An isoleucine on a helix of the target, a bacterial TIGR04540 family protein, sits among the aromatic rings of an antibody Fv. Just along the chain, a loop presents a methionine and a lysine, so the site offers both greasy surface and charge.

The target sequence: MNILKNPTTVKLLAAQLILACDAYISMKISEKQFKDLIFHYASYHGTKLFSHNGINPTVINRIGKKRLELVNIMLQGFQYKL

The starting Fv: VH: QVQLQESGPGLVKPSETLSLTCTVSGFPVTSHPLHWVRQAPGKGLEWLGVIFSSGFTYYNTPFTSRLTISVDTSKNQFSLKLSSVTAADTAVYYCARATDTYFDHWGQGTLVTVSS VL: EIVLTQSPDFQSVTPKEKVTITCRASQSVETNLHWYQQKPDQSPKLLIKHATTLQSGIPSRFSGSGSGTDFTLTINSLEAEDAATYYCQQAYGPDPTFGQGTKLEIK

The predicted pose of the binder on its target:
Amino acid sequence: MNILKNPTTVKLLAAQLILACDAYISMKISEKQFKDLIFHYASYHGTKLFSHNGINPTVINRIGKKRLELVNIMLQGFQYKL
Amino acid sequence: QVQLQESGPGLVKPSETLSLTCTVSGFPVTSHPLHWVRQAPGKGLEWLGVIFSSGFTYYNTPFTSRLTISVDTSKNQFSLKLSSVTAADTAVYYCARATDTYFDHWGQGTLVTVSS
Amino acid sequence: EIVLTQSPDFQSVTPKEKVTITCRASQSVETNLHWYQQKPDQSPKLLIKHATTLQSGIPSRFSGSGSGTDFTLTINSLEAEDAATYYCQQAYGPDPTFGQGTKLEIK
Repeated sequence: MNILKNPTTVKLLAAQLILACDAYISMKISEKQFKDLIFHYASYHGTKLFSHNGINPTVINRIGKKRLELVNIMLQGFQYKL
Repeated sequence: QVQLQESGPGLVKPSETLSLTCTVSGFPVTSHPLHWVRQAPGKGLEWLGVIFSSGFTYYNTPFTSRLTISVDTSKNQFSLKLSSVTAADTAVYYCARATDTYFDHWGQGTLVTVSS
Repeated sequence: EIVLTQSPDFQSVTPKEKVTITCRASQSVETNLHWYQQKPDQSPKLLIKHATTLQSGIPSRFSGSGSGTDFTLTINSLEAEDAATYYCQQAYGPDPTFGQGTKLEIK
């Protein structure tokens, strides 16, 4: 599975989230692999994943509501620190 | 020994909600993705939706507005609610466990008839 | 949606003969295709997973082949107990879909 761990743009991050969500739903990656990847994006690519008021609207628009729901589920328990 | 068993009313009136429960044994209800599949009399298999161990649900497109799948971990059960039923919803309903991408264990199935 | 088309819809077969059932996908599913047997008034039973892998407990007379869009289920030396409807199922996309079924009867 060729999912970029360190996307350099918001557009690329959104593309990887689509691939990862679809791979999880089709059971091509485990829940652990998927959650670890989402936590990695939140930790190391938070400036692309988030805006001031939650998930970056550009990401939301690109991945759609159902994948957004899944990303939010996977983010449960993620510790946001200032 | 892995087992799944459907239960619920066999008759539902049009416009009402079809409600079924699948009781699982031999594995925790949270250990595998759990699916509902139905089969209209004399017809083929139709996938309805899935609930993942994460609680994420994903439904077949025609059912997205009417279908709810939920889990009760304390009873080791998961359930189906299908609202606003019509005669077209008459079918045998199966619960099934997925390993990988295939359904390796199925319930016996329960016939639900939608009739006045 | 990935559509699976089985052929034939129905086949009447003499015991001990070789039976071939095909499944064609509307787009490539790679090897993410599975086969099920369903006898009357019973739930489906997994036979073949990932196009070619025999499920534990299934007799060796059953085999599967193919990849991409064209898949085959073969029963070498049909037995009377093999009278059933057979379904293929793809798992390449997020939405699993099934073929329309192939009913086998014994002559």

Every statement about binding here comes from a computed assessment of the interface, and the structures too are predicted, not measured. Antibody residues carry H: or L: for the heavy or light chain, target residues have no prefix, and numbering runs sequentially along each chain.

The first trial makes the swap L:N32Y in CDR-L1, and the Fv is predicted to bind far better. The asparagine only grazes Lys28, whereas the tyrosine rests against it, and H:Phe52 gains contact with Met27. A lysine has a long hydrocarbon stem beneath its charge, which a broad ring probably covers better than a small amide. The swap is kept.

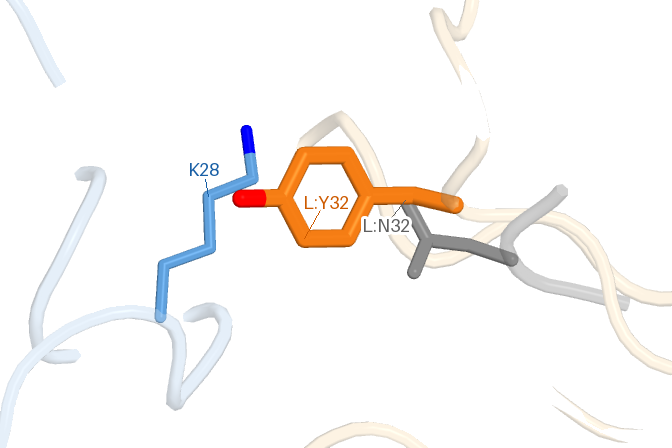
L:N32Y beside Lys28, with the old side chain in gray, the new one in orange and the target's residues in blue. In every panel, a dashed line is a polar contact in that particular model; only those that persist from model to model count as bonds in the text.

Next is H:T101S in CDR-H3, with predicted binding about level with the best design so far. Threonine touches Met27 and Lys28, while serine, a methyl group smaller, reaches only Met27. That methyl seems to matter little, and threonine stays.

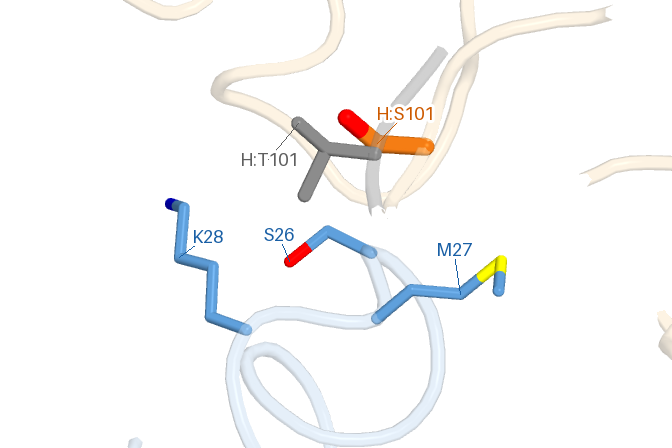
H:T101S with Ser26, Met27 and Lys28.

With H:P33F in CDR-H1, the Fv is expected to bind far less readily. Proline lies against Met27. Phenylalanine keeps that contact and adds Tyr24, and H:Thr57 gains a hydrogen bond to Lys66, but H:His35 and H:Phe52 both lose Met27. The bulky ring may crowd its neighbours away from the methionine.

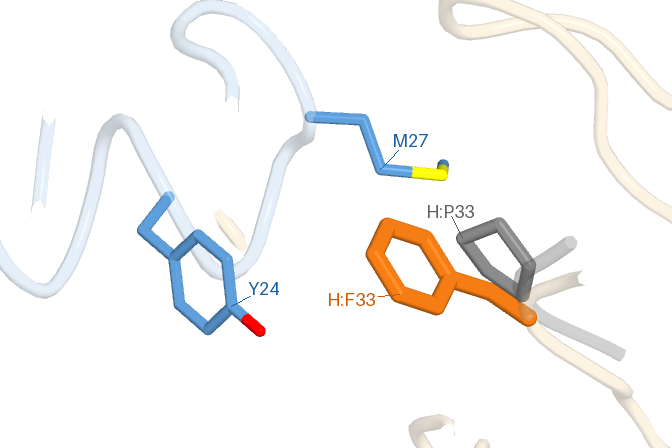
H:P33F with Tyr24 and Met27.

Judged against the best design so far, the CDR-L3 pair L:G93R and L:P94Q lowers predicted binding. The arginine, like the glycine, only brushes Ser26. The glutamine trades proline's contact with Ile25 for packing and a hydrogen bond at Asp22, while H:Ser54 gains a backbone hydrogen bond to Glu31. Uncovering the isoleucine could be the cost, though either swap may be responsible.

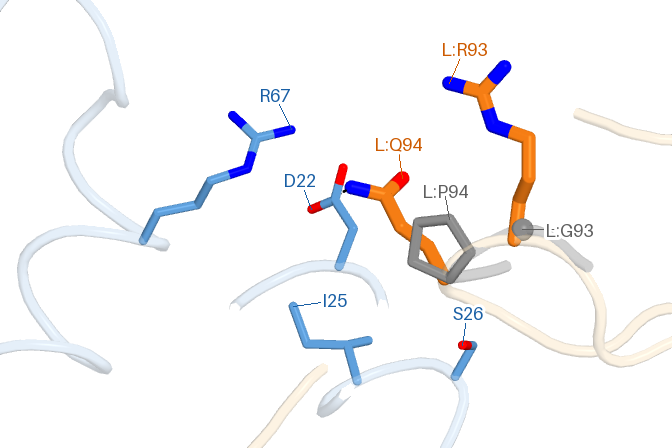
L:P94Q and L:G93R with Asp22, Ile25, Ser26 and Arg67.

If L:Y32N and L:G93S are made together, the Fv is predicted to bind far worse. The restored asparagine hardly reaches Lys28, H:His35 and H:Phe52 lose Met27, and the serine stays at the fringe of Ser26. This mirrors the first trial, so the missing tyrosine is the likely cause.

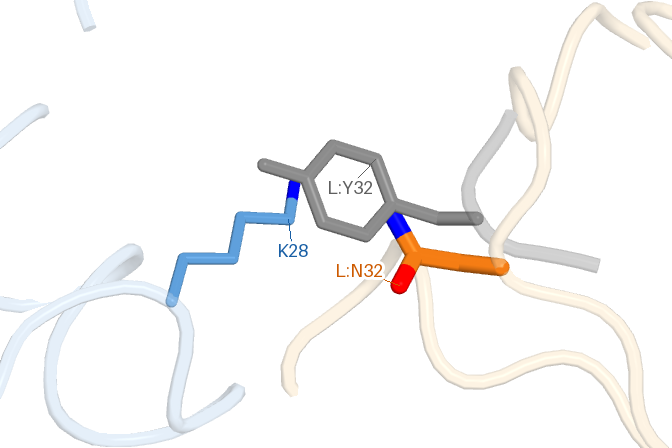
L:Y32N beside Lys28.

Pairing H:P33A with H:Y58L gives a complex expected to be far looser. Alanine loses proline's steady contact with Met27. In CDR-H2, leucine merely skims Ile25 and Lys66, where tyrosine lies against both. H:Phe52 also leaves Met27 and L:Pro94 leaves Ile25, although H:Ser54 gains its backbone bond to Glu31. Packing thins across the site, and neither swap can be singled out.

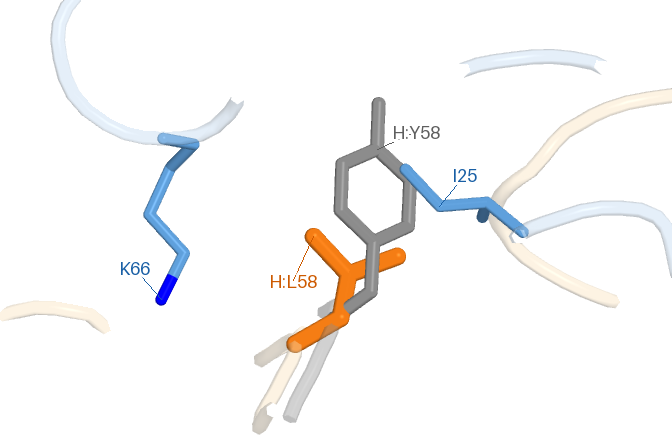
H:Y58L with Ile25 and Lys66.

Carrying H:Y58T alone, the modelled Fv binds less readily. Threonine makes only glancing contact with Ile25 and Lys66, and the backbone bond gained between H:Ser54 and Glu31 evidently does not compensate. The position seems to need tyrosine's reach to cover both target side chains.

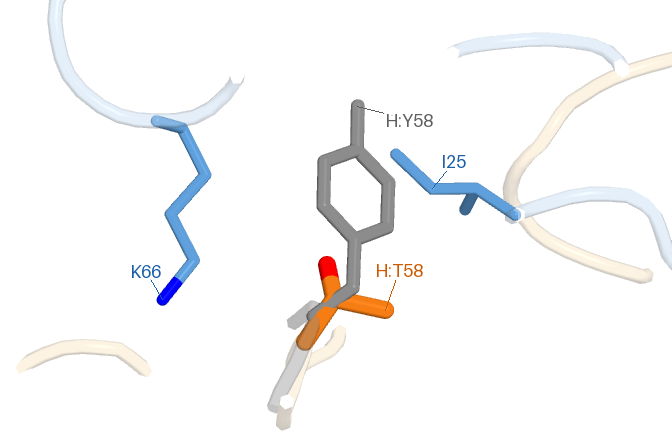
H:Y58T with Ile25 and Lys66.

Compared with the best design so far, H:F52H plus L:Y92E weakens predicted binding. In CDR-H2, histidine keeps Tyr24 and Ile25 and adds a hydrogen bond to the Ile25 backbone, but loses Met27. In CDR-L3, glutamate retains the backbone bond to Lys28 and adds a salt bridge, and H:Ser54 again bonds to Glu31. Polar groups must shed water to pair up, which may be why these additions fail to repay the loss of phenylalanine and tyrosine.

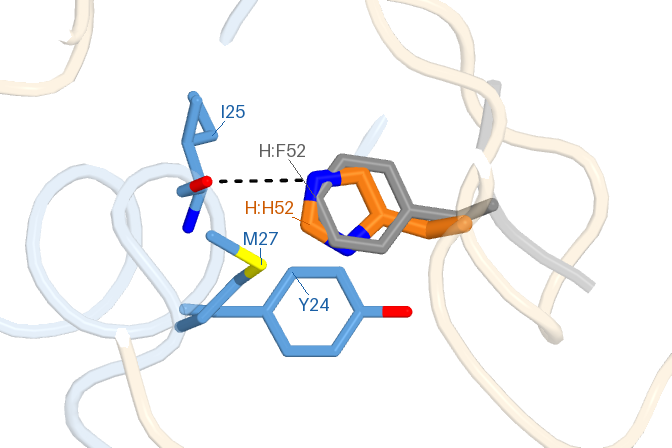
H:F52H with Tyr24, Ile25 and Met27.

If the swap is H:F52I on its own, binding is predicted to be worse. Phenylalanine spans Tyr24, Ile25 and Met27, while isoleucine holds only Tyr24. H:His35 and H:Ala98 also lose Met27, and H:Tyr58 loses Lys66. Being hydrophobic is apparently not enough here, and the flat ring may help seat its neighbours.

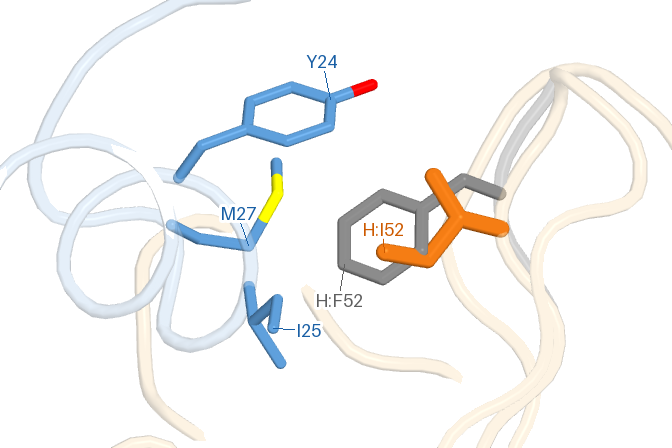
H:F52I with Tyr24, Ile25 and Met27.

Then come H:Y58H and L:Y32F, together expected to loosen binding. Histidine keeps Ile25 but drops Lys66, while phenylalanine lies against Lys28 as tyrosine does. Shorter reach at H:58 would fit the threonine result, though the hydroxyl missing from L:32 could also count.

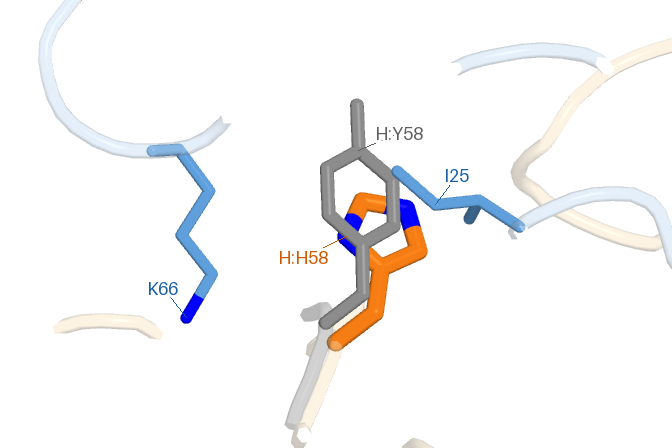
H:Y58H with Ile25 and Lys66.

With H:A98G in CDR-H3 and L:A91S in CDR-L3, the Fv is predicted to bind more readily. L:Ala91 only skirts Ser26 and Lys28, whereas serine forms a backbone hydrogen bond to Lys28. The glycine largely gives up Met27, and H:Phe52 and H:Thr101 lose it too. The new bond may help, but the contacts do not fully explain the gain. Both swaps are carried forward.

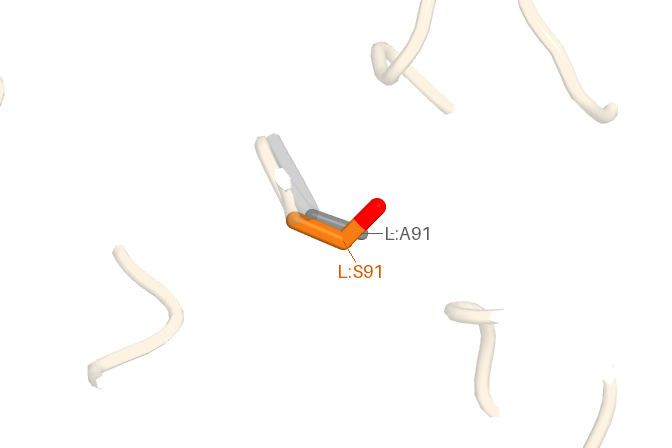
L:A91S, with no target residue near enough to be drawn.

Set against this new best design so far, H:F56K in CDR-H2 sharply reduces predicted binding. The phenylalanine nestles between Ile25 and the helical residues Lys66, Glu69, Leu70 and Ile73. The lysine variant cannot be placed reliably on the target, so its contacts are unknown. A flexible, charged side chain is plausibly a poor match for this largely greasy patch, especially beside Lys66.

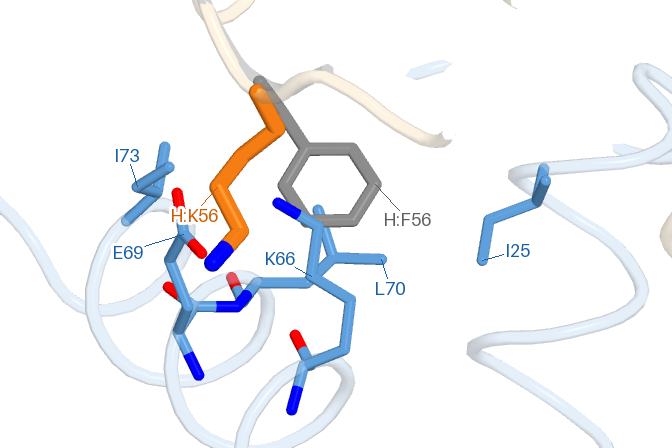
H:F56K laid onto the earlier design's pose, with Ile25, Lys66, Glu69, Leu70 and Ile73.

If L:S91Y is made, the Fv is expected to bind about equally well. Tyrosine keeps the backbone bond to Lys28, adds a hydrogen bond to the Ile25 backbone, and lies across Ile25, Ser26 and Met27. The contacts do not explain why this richer interface brings no benefit. Serine stays.

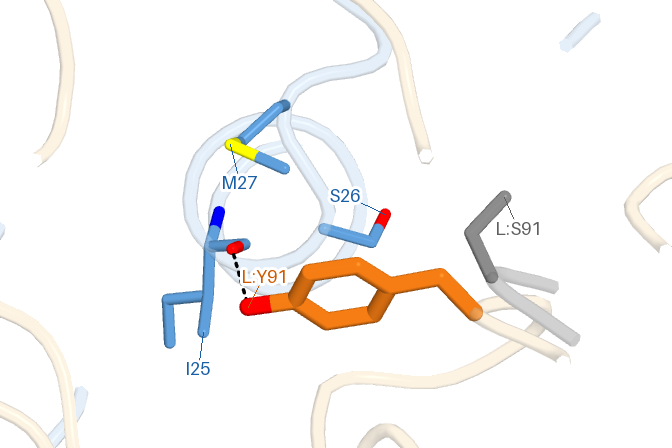
L:S91Y with Ile25, Ser26 and Met27.

Combining H:F52W with H:T57Y makes for far looser predicted binding. Beforehand, the phenylalanine touches Tyr24 and Ile25, and the threonine makes a backbone hydrogen bond to Lys66. Afterwards, no dependable arrangement of the complex emerges. The larger side chains may overfill the space around CDR-H2, but their effects cannot be separated.

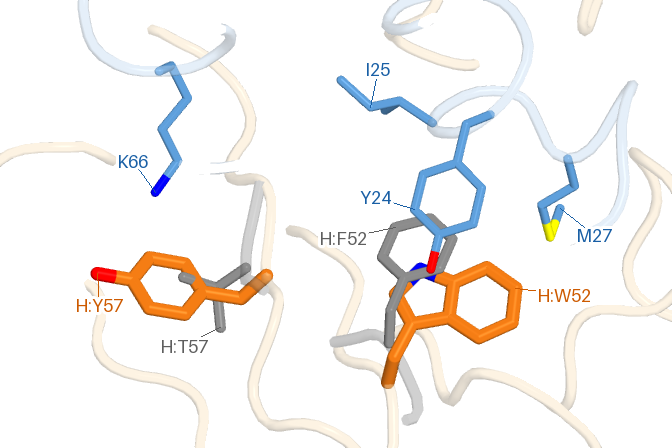
H:F52W and H:T57Y laid onto the earlier design's pose, with Tyr24, Ile25, Met27 and Lys66.

With L:S91G and L:P94T, the modelled Fv binds more readily. Glycine gives up the backbone bond to Lys28 and only grazes that residue and Ser26, while threonine touches Asp22 and Ile25 just as proline does. The contacts offer no clear reason, though adding a glycine and removing a proline might let CDR-L3 settle more comfortably. Both swaps are kept.

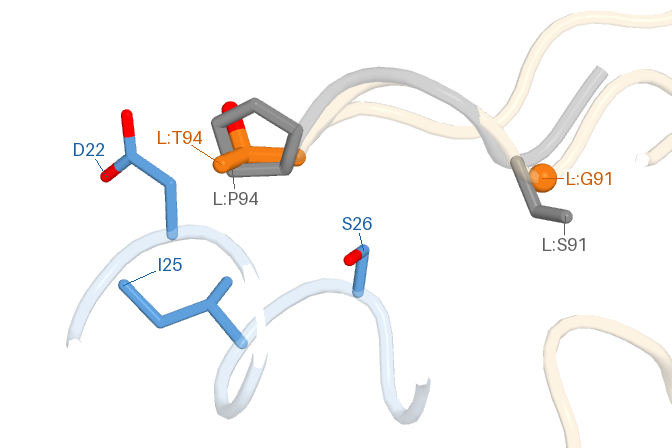
L:P94T and L:S91G with Asp22, Ile25 and Ser26.

That makes the best design overall the starting Fv with H:A98G, L:N32Y, L:A91G and L:P94T. It is predicted to bind far better than the start, and its interface is modelled with confidence.

Its sequence: VH: QVQLQESGPGLVKPSETLSLTCTVSGFPVTSHPLHWVRQAPGKGLEWLGVIFSSGFTYYNTPFTSRLTISVDTSKNQFSLKLSSVTAADTAVYYCARGTDTYFDHWGQGTLVTVSS VL: EIVLTQSPDFQSVTPKEKVTITCRASQSVETYLHWYQQKPDQSPKLLIKHATTLQSGIPSRFSGSGSGTDFTLTINSLEAEDAATYYCQQGYGTDPTFGQGTKLEIK

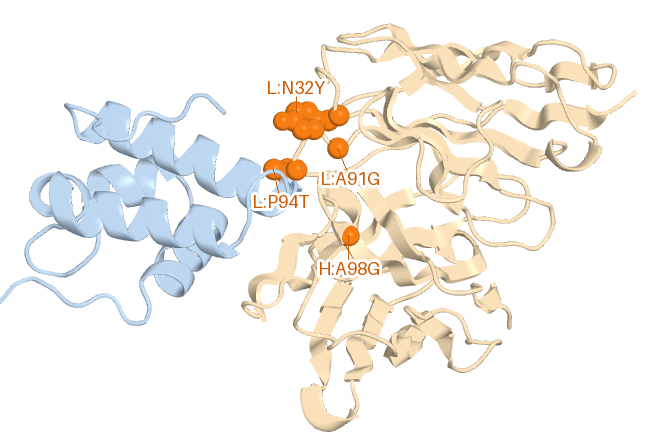
The whole final complex, with the target in pale blue, the binder in pale orange and the side chains that differ from the start as orange spheres.

Against this target, the predictions favor well-fitted aromatic rings around Ile25. CDR-H2 supplies them: H:Phe52 reaches across to Tyr24, H:Phe56 covers the helical patch from Lys66 to Ile73, and H:Tyr58 extends to Lys66. In the target's loop, Lys28 is best served by the ring of L:Tyr32, and Met27 by the compact H:Pro33 alongside H:His35. Hydrogen bonds complete the interface, from H:Ser53 to Glu31 and H:Ser54 to Tyr24, with backbone bonds linking H:Thr57 to Lys66 and L:Tyr92 to Lys28.

The predictions also favor glycine at H:98 and L:91 and a threonine at L:94 that stays on Ile25, though these come only from paired swaps, and L:91 tolerates even tyrosine. They argue against shrinking the CDR-H2 rings, putting lysine at H:56, adding bulk at H:33 or at H:52 and H:57 together, and giving up snug nonpolar packing just to gain a hydrogen bond or salt bridge.